The target was C-type lectin mannose-binding isoform.

Target sequence: MGRFLLVTLSLLVGAFSLNEANSCCCPQDWLPKNGFCYKVFNDHKNWNDAEMFCRKFKPGCHLASIHSNADSADLAEYVSDYLKSDGNVWIGLNDPRKQRTWVWSDRSPTNYYSWNRGEPNNSKNNEYCVHLWALSGYLKWNDTPCKALYSFICQCRF

Starting binder: SMTPKEKAIRDIHKIQRAHARAFDAIEAEIKKLGGDERKKAMKEQDRVKAAKVKEFEKMFKEAKQ

Folding the sequences together gives this model.
């Protein structure tokens, strides 16, 4: 029983190591997922400056977009492991026309939401950008003023 | 490498994720209720969530000291 399991695990580990080296091509400490690489940055920037930072880092980079529960969960774990603070984290969702029309900065479809219950509420009539909420362990989203200074996640296409 | 304070903060976030998932599961069950029972259950859920947020804020303050 144990010998069979150990042999099976060894073969799987070897195969995974080779595949990751050949198919991932993400830099160290970036999360590979869905053909993208994701990195959280500990610098604090407003939403626009964070997006511009991502764009300047490498062509095809933006603040991260999230499209499924699986993506949300993986990013939340990644942020918890790599962020060195307890603060909120910008993602690429905003409402540039101020009409409750949420769009990703990378122009991918807005086909998934993980709003904290009761959000978005625009409680101060100036909340047009979206962050991962630290007090939810980064699983839930709040809208907030775009000038707030937070850490942020870039995603890059390879 | 993470400092002990950074590791404590990371561990609090893991607990928060577990609570967020548990709250989602409870809300799914509450949505199966009808009428006034659903309203009362959801109101109590909001009270518990708010209390947990305050508890986590205290945990973060202690972890950073």
């Amino acid at each position: 029983m144990g010998r069979f399991l150990l042999v099976t695990l060894s073969l799987l580990v070897g195969a995974f190591s080779l595949n990751e080296a050949n198919s991932c091509c993400c830099p160290q400490d970036w999360l590979p997922k869905n053909g993208f690489c994701y990195k959280v940055f500990n610098d604090h920037k407003n939403w626009n400056d964070a997006e511009m930072f991502c764009r300047k880092f490498k062509p095809g980079c933006h603040l991260a977009s999230i499209h499924s529960n699986a993506d949300s969960a993986d990013l939340a774990e990644y942020v918890s492991d790599y962020l060195k603070s307890d603060g909120n984290v910008w993602i690429g969702l905003n409402d540039p026309r101020k009409q409750r029309t949420w769009v990703w900065s990378d122009r991918s479809p807005t086909n998934y939401y993980s709003w904290n219950r009761g959000e978005p509420n625009n409680s101060k009539n100036n909340e047009y950008c979206v962050h991962l909420w630290a007090l939810s362990g980064y699983l839930k989203w709040n809208d907030t003023p775009c000038k707030a200074l937070y850490s942020f996640i870039c995603q890059c296409r390879f | 490498s993470m400092t002990p304070k950074e590791k404590a903060i990371r561990d609090i976030h893991k607990i928060q994720r577990a609570h967020a998932r548990a709250f989602d599961a409870i809300e799914a069950e509450i949505k199966k209720l009808g009428g006034d029972e659903r309203k009362k259950a959801m109101k109590e859920q909001d009270r518990v969530k708010a209390a947990k947020v305050k508890e986590f804020e205290k945990m973060f303050k202690e972890a950073k000291q």

Every binding outcome below, like every structure, came from prediction rather than measurement.

## Step 1: positions 22 and 57

The binder first received p.Ala22Glu/p.Glu57Lys. Ala22 in helix 1 had no stable target contact, while Glu57 in helix 2 lay against target Leu135. The modelled interaction got stronger, and this design became the baseline. Glu22 also lacked a steady partner, Lys57 still met Leu135, and binder Glu6 gained a salt bridge to target Lys84. Neither replacement could be credited alone.

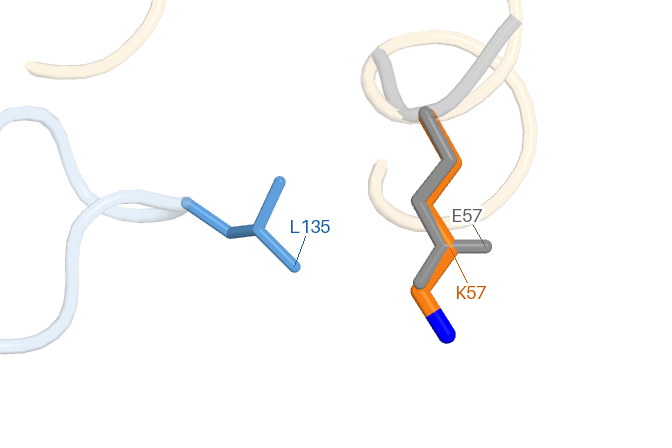
The p.Glu57Lys replacement beside target Leu135, with the old side chain gray, the new one orange and the target blue. Throughout, dashed lines are the polar contacts of just the one model drawn; some don't hold up in repeat predictions, and the text doesn't count them.

## Step 2: position 10

In helix 1, p.Arg10His replaced an arginine resting on target Ser80. It was predicted to be harmful and was dropped. His10 kept that contact and hydrogen-bonded to target Asp81, but binder His13 lost its hold on target Ala134. A mostly neutral histidine may have suited the acidic Asp81 less well than arginine.

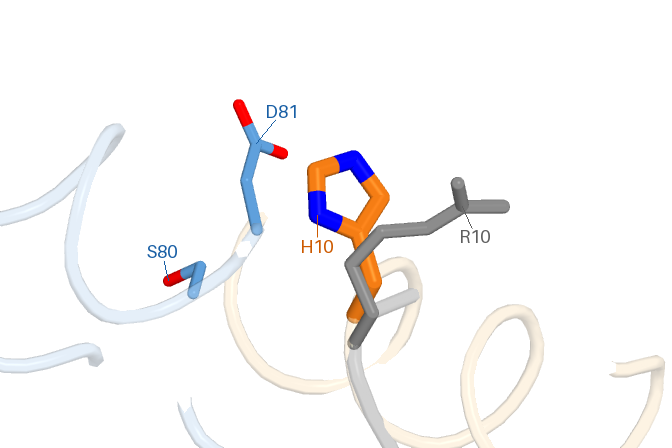
The p.Arg10His replacement with target Ser80 and Asp81.

## Step 3: position 16

The replacement p.Gln16Ala shortened a helix 1 glutamine that touched target Leu135 and Ser136 and hydrogen-bonded to the backbone of Leu135 and Gly137. The variant was predicted to bind far more tightly and became the baseline. Ala16 retained only the Ser136 contact, which binder Ala20 now shared. A small side chain probably let the helix settle against this target loop, outweighing the lost hydrogen bonds.

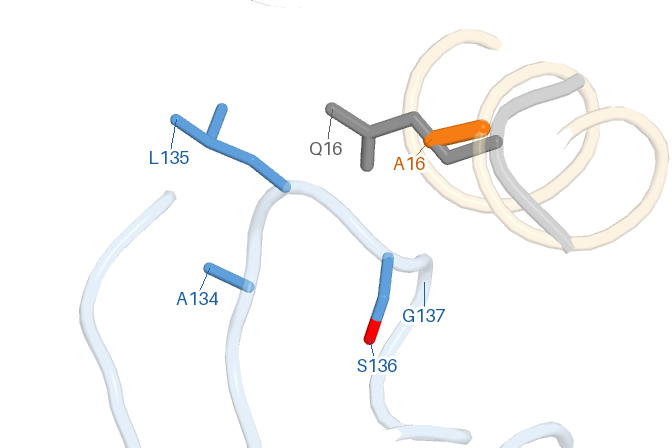
The p.Gln16Ala replacement with target Ala134 through Gly137.

## Step 4: position 56

With p.Phe56Tyr, a hydroxyl was added to a helix 2 ring that grazed target Leu135. This was predicted to be harmless, and the baseline stood. Tyr56 packed more fully against Leu135, but the extra contact apparently added little.

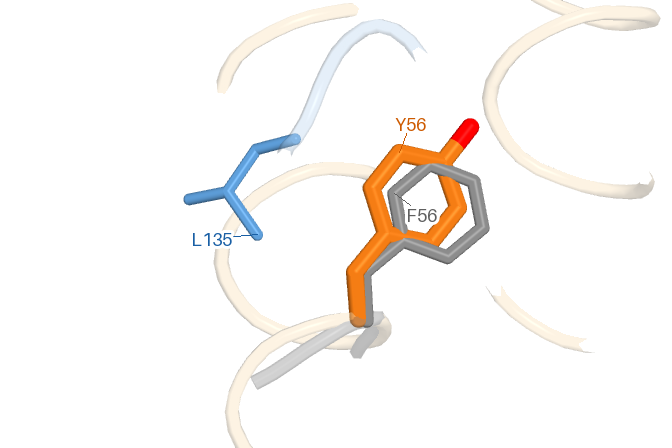
The p.Phe56Tyr replacement beside target Leu135.

## Step 5: positions 21 and 60

Before p.Arg21Asp/p.Phe60Trp, Arg21 in helix 1 touched target Leu139, and Phe60 in helix 2 touched target Asp86 and Leu135. The modelled interaction weakened, and neither replacement was kept. The binder sat differently, with Asp21 forming a salt bridge to target Arg117 and Trp60 lying among target Ala76, Glu77, Ser80 and Leu139. Either the charge reversal or the larger ring could have disfavored the earlier arrangement.

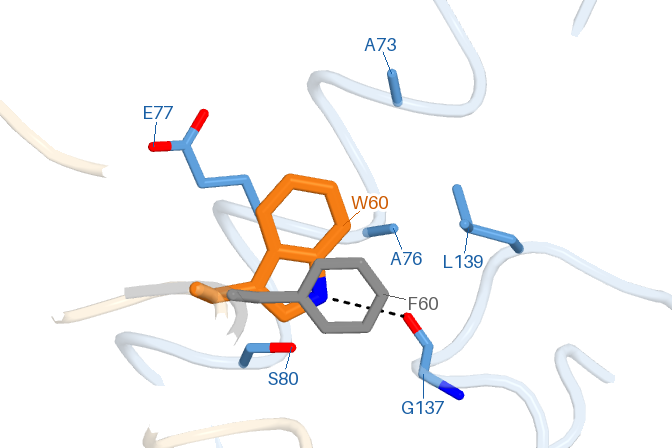
The p.Phe60Trp replacement near target Ala76, Glu77, Ser80 and Leu139, with the old binder overlaid on the new pose.

## Step 6: position 60

The replacement p.Phe60Leu removed the ring lying against target Asp86 and Leu135. Predicted binding was about the same, leaving the baseline in place. Leu60 touched only Asp86, while binder Val53 picked up Leu135, possibly compensating.

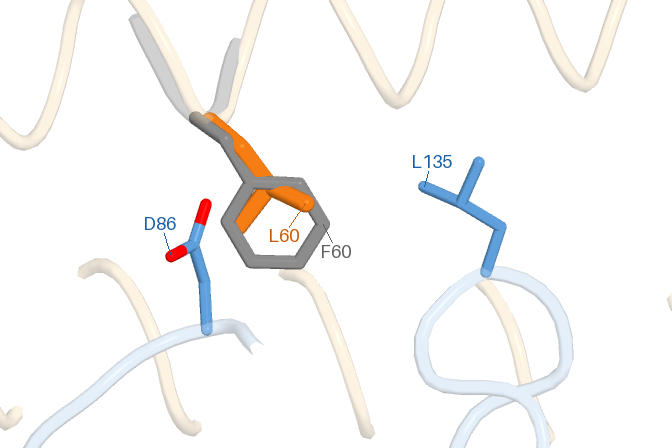
The p.Phe60Leu replacement with target Asp86 and Leu135.

## Step 7: position 17

In helix 1, p.Arg17Ser replaced an arginine that lay against target Ala76, Gly137 and Leu139 and hydrogen-bonded to Ser80 and the backbone of Ala76 and Gly137. The variant was predicted to bind far more weakly and was discarded. The binder shifted, leaving Ser17 only brushing target Gln28 and Asp29. Serine was probably too small to fill the site that arginine had occupied.

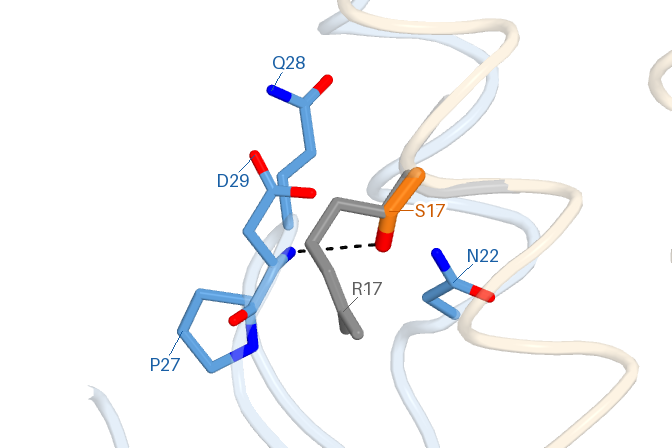
The p.Arg17Ser replacement near target Gln28 and Asp29, with the old binder overlaid on the new pose.

## Step 8: positions 24 and 56

The pair p.Asp24Lys/p.Phe56Thr altered a helix 1 aspartate salt-bridged to target Lys140 and the helix 2 ring near target Leu135. It was predicted to be harmful and was not retained. Thr56 packed against Leu135, but Lys24 made only marginal contact with target Asn69 and Lys140. Exchanging a salt bridge for like charges was the likelier cause, although it was not tested alone.

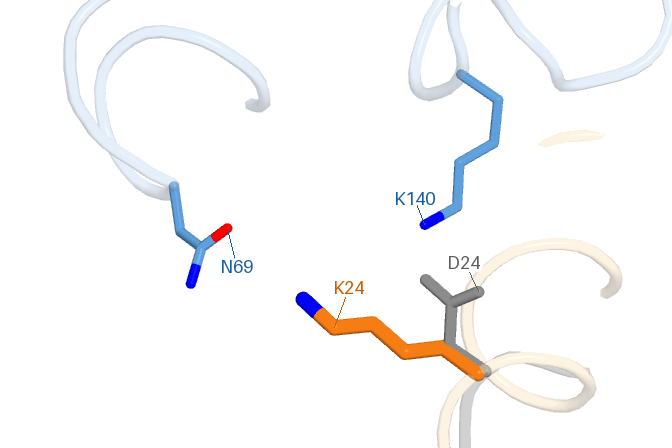
The p.Asp24Lys replacement with target Asn69 and Lys140.

## Step 9: position 42

In helix 2, p.Met42His replaced a methionine resting on target Arg117. The modelled interaction held steady, as did the baseline. His42 kept the packing and added a backbone hydrogen bond to Arg117, while binder Gln45 and Lys49 bonded to target Arg117 and Asn116, respectively. These polar contacts may only have repaid the cost of displacing water.

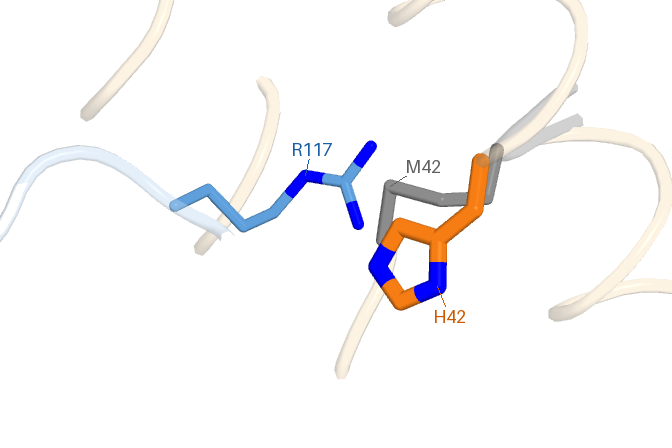
The p.Met42His replacement beside target Arg117.

## Step 10: position 20

The replacement p.Ala20Phe enlarged a helix 1 residue that touched target Ser136. It was predicted to be helpful and entered the baseline. Phe20 reached target Trp133 and Lys140 as well as Ser136. Binder Lys49 traded an unfavorable approach to target Arg117 for a hydrogen bond with target Asn116, although binder Glu27 lost its salt bridge to Arg117. The gain likely came from the ring covering the tryptophan and the hydrocarbon portion of Lys140.

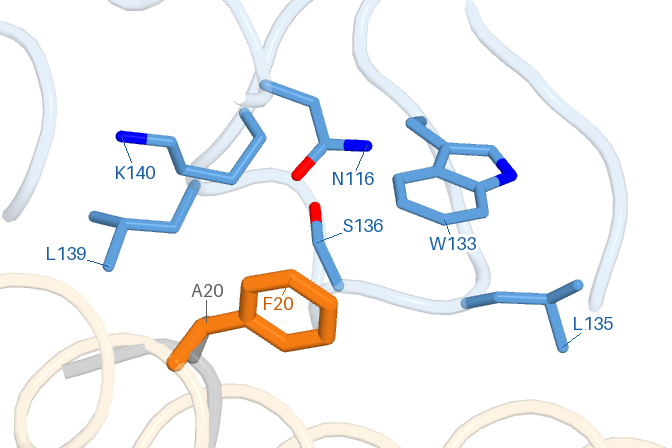
The p.Ala20Phe replacement among target Trp133, Ser136 and Lys140.

## Step 11: positions 1 and 17

The pair p.Ser1Leu/p.Arg17Ile changed the terminal serine, which skimmed target Lys84, and the arginine bonded to target Ala76, Ser80 and Gly137. Predicted binding hardly changed, and the baseline was retained. Leu1 had no stable partner. Ile17 lost the hydrogen bonds but packed against target Ala76, Glu77, Gly137 and Leu139, while binder Lys14 formed salt bridges to target Glu77 and Asp81. Nonpolar bulk and a neighboring charge together appeared to stand in for arginine.

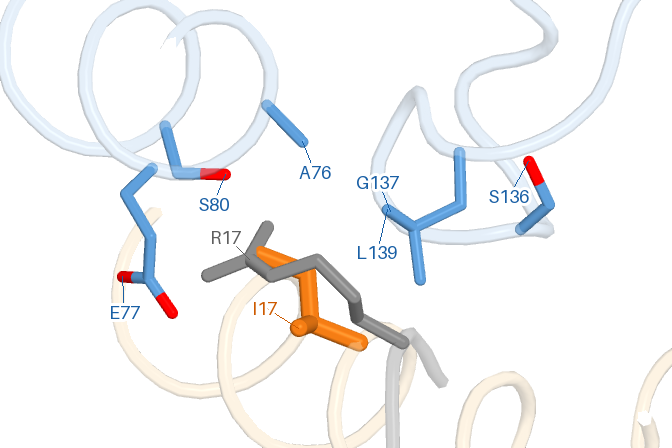
The p.Arg17Ile replacement with target Ala76, Glu77, Gly137 and Leu139.

## Step 12: position 60

With p.Phe60Lys, a positive side chain replaced the ring on target Asp86 and Leu135. The change was predicted to be harmless but was not adopted. Lys60 touched Asp86 and hydrogen-bonded to its backbone without forming a salt bridge, perhaps just offsetting the lost Leu135 packing.

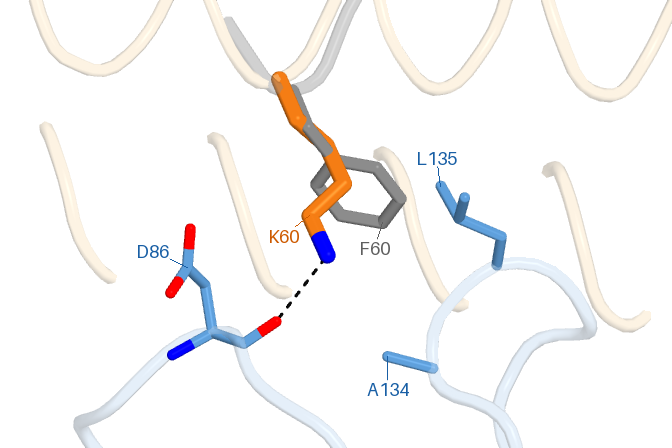
The p.Phe60Lys replacement with target Asp86, Ala134 and Leu135.

## Step 13: position 60

Next, p.Phe60Ser exchanged the same ring on target Asp86 and Leu135 for a small polar group. The modelled interaction was about as strong, and the baseline kept Phe60. Ser60 hydrogen-bonded to Asp86, and its tolerance suggested that bulk was dispensable here.

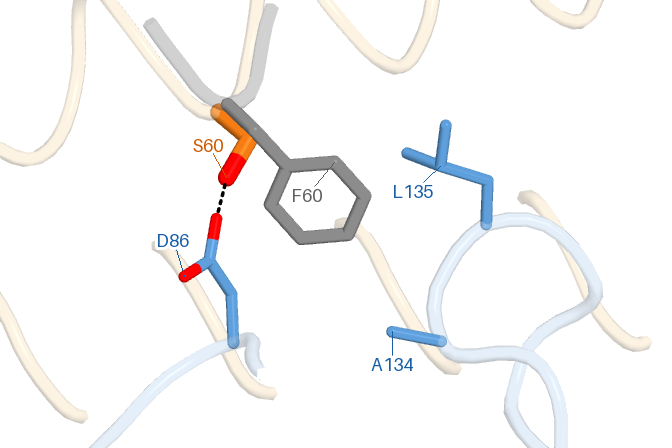
The p.Phe60Ser replacement with target Asp86, Ala134 and Leu135.

## Step 14: position 21

In helix 1, p.Arg21Val replaced an arginine that by now only grazed target Ala73 and Leu139. It was predicted to be neutral and was not carried forward. Val21 scarcely reached Leu139, consistent with a position at the interface edge.

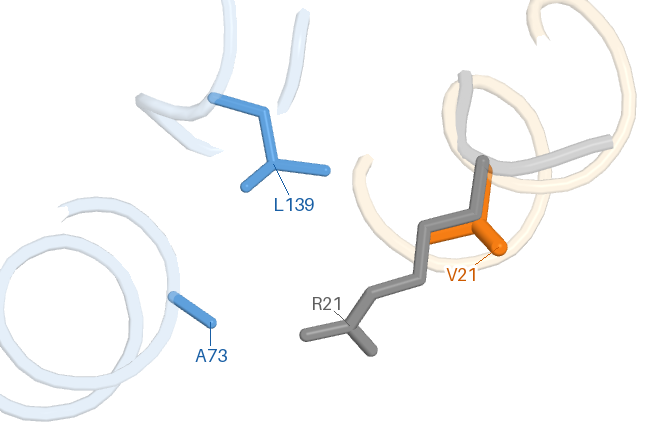
The p.Arg21Val replacement near target Ala73 and Leu139.

## Step 15: positions 56 and 60

The pair p.Phe56Leu/p.Phe60Trp altered two helix 2 rings, the first brushing target Leu135 and the second resting on target Asp86 and Leu135. This variant was predicted to bind more weakly and was set aside. Leu56 remained peripheral and Trp60 added a hydrogen bond to Asp86, but binder Glu6, His13 and Val53 lost contacts. The larger indole may have disturbed the fit, though its effect was not isolated.

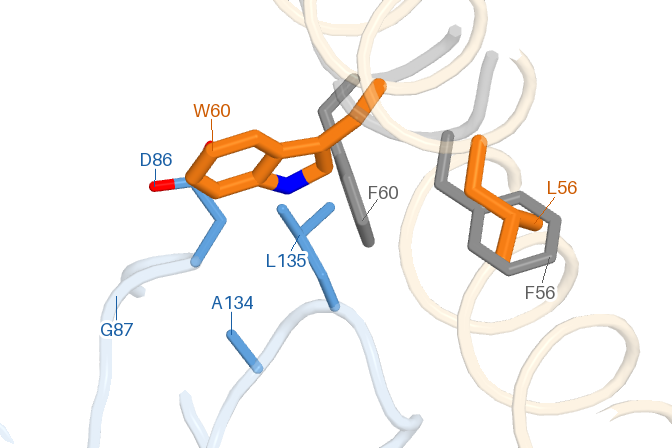
The p.Phe56Leu/p.Phe60Trp replacements near target Asp86 and Leu135.

## Step 16: positions 17 and 27

In helix 1, p.Arg17Ile/p.Glu27Asp replaced the arginine bonded to target Ala76, Ser80 and Gly137 and a glutamate touching target Arg117. The modelled interaction was essentially unchanged, so the baseline remained. Asp27 formed a salt bridge with Arg117. Ile17 again filled the arginine's site while binder Lys14 paired with target Glu77 and Asp81, supporting the compensation inferred in step 11.

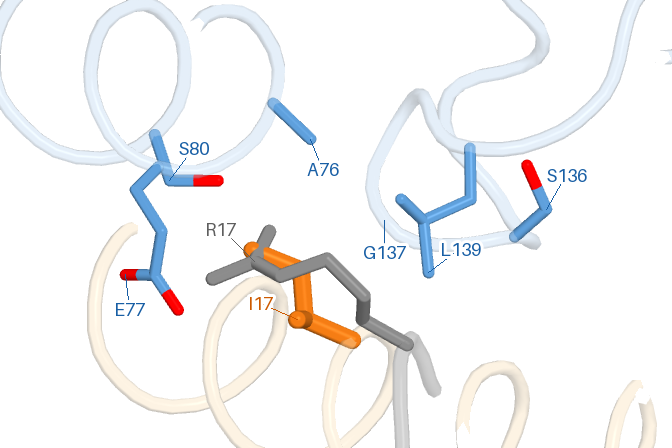
The p.Arg17Ile replacement among target Ala76, Glu77, Gly137 and Leu139.

## Step 17: positions 13 and 17

The pair p.His13Trp/p.Arg17Thr changed adjacent turns of helix 1. His13 had touched target Gly137 and hydrogen-bonded to target Tyr138, while Arg17 had spanned target Ala76, Ser80, Gly137 and Leu139. The combination was predicted to be very harmful and was rejected. Trp13 kept the Tyr138 bond and spread onto target Ser80, Leu83 and Asp86, whereas Thr17 held only Gly137 and Leu139. Binder Glu6, Ile9 and Phe60 lost contacts, although the Lys14 salt bridges reappeared. Crowding at position 13, underfilling at position 17, or both could have been responsible.

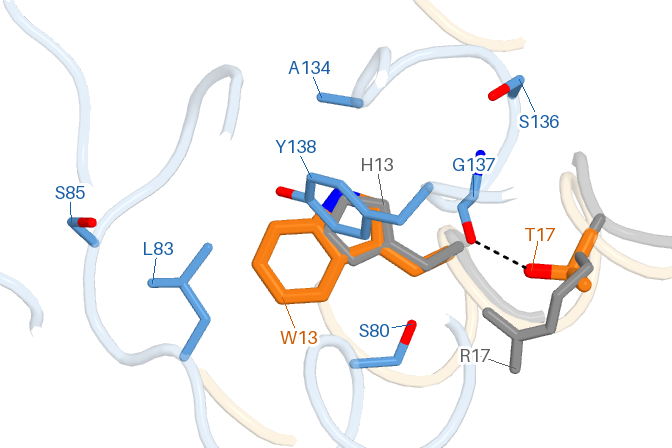
The p.His13Trp/p.Arg17Thr replacements near target Ser80, Leu83, Gly137 and Tyr138.

## Step 18: position 27

The replacement p.Glu27Gln neutralized the helix 1 glutamate lying against target Arg117. It was predicted to be harmless, and the baseline was kept. Gln27 made only slight contact with Arg117, suggesting that this charge mattered little, perhaps because binder Asp46 already paired with that arginine.

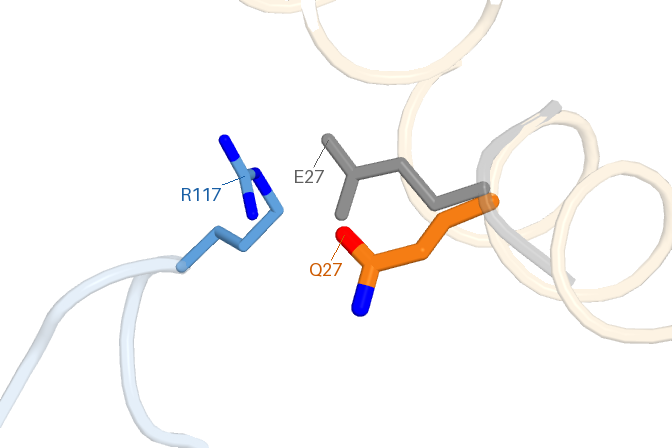
The p.Glu27Gln replacement beside target Arg117.

## Final design and target preferences

The best design was the baseline from step 10, carrying p.Gln16Ala/p.Ala20Phe/p.Ala22Glu/p.Glu57Lys. It was predicted to bind far more tightly than the starting binder, with a confidently modelled interface.

Final binder: SMTPKEKAIRDIHKIARAHFREFDAIEAEIKKLGGDERKKAMKEQDRVKAAKVKEFKKMFKEAKQ

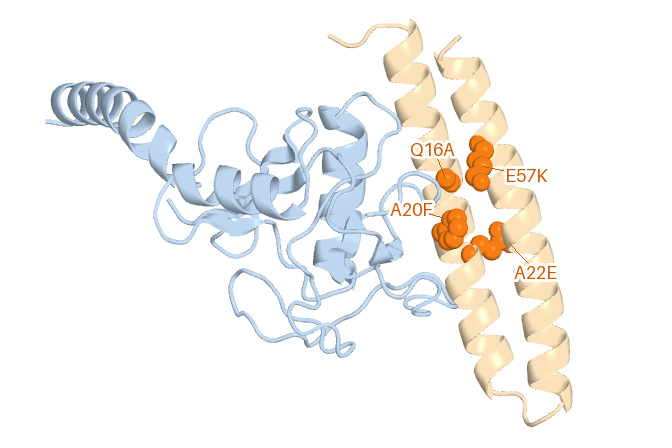
The final complex, with the target pale blue, the binder pale orange and side chains differing from the start as orange spheres.

The predictions favored a binder whose first helix fitted closely against target residues Trp133 through Lys140. The clearest preferences were a small side chain at binder position 16, facing target Ser136, and an aromatic ring at position 20, reaching target Trp133 and Lys140. Position 17 appeared to need enough bulk to span target Ala76 and Leu139, supplied by arginine or by isoleucine alongside binder Lys14. The favored design also kept His13 bonded to target Tyr138, with salt bridges from binder Asp24, Asp46 and Lys64 to target Lys140, Arg117 and Asp86, respectively, although positions 46 and 64 were never varied. Binder Glu22 and Lys57 were tested only together.

Binder positions 21, 27, 42, 56 and 60 tolerated the single replacements tried, without predicted gain. The predictions argued most directly against serine at position 17. On the less certain evidence of paired replacements, they also disfavored tryptophan at 13 with threonine at 17, tryptophan at 60, and a positive charge at 24 facing target Lys140.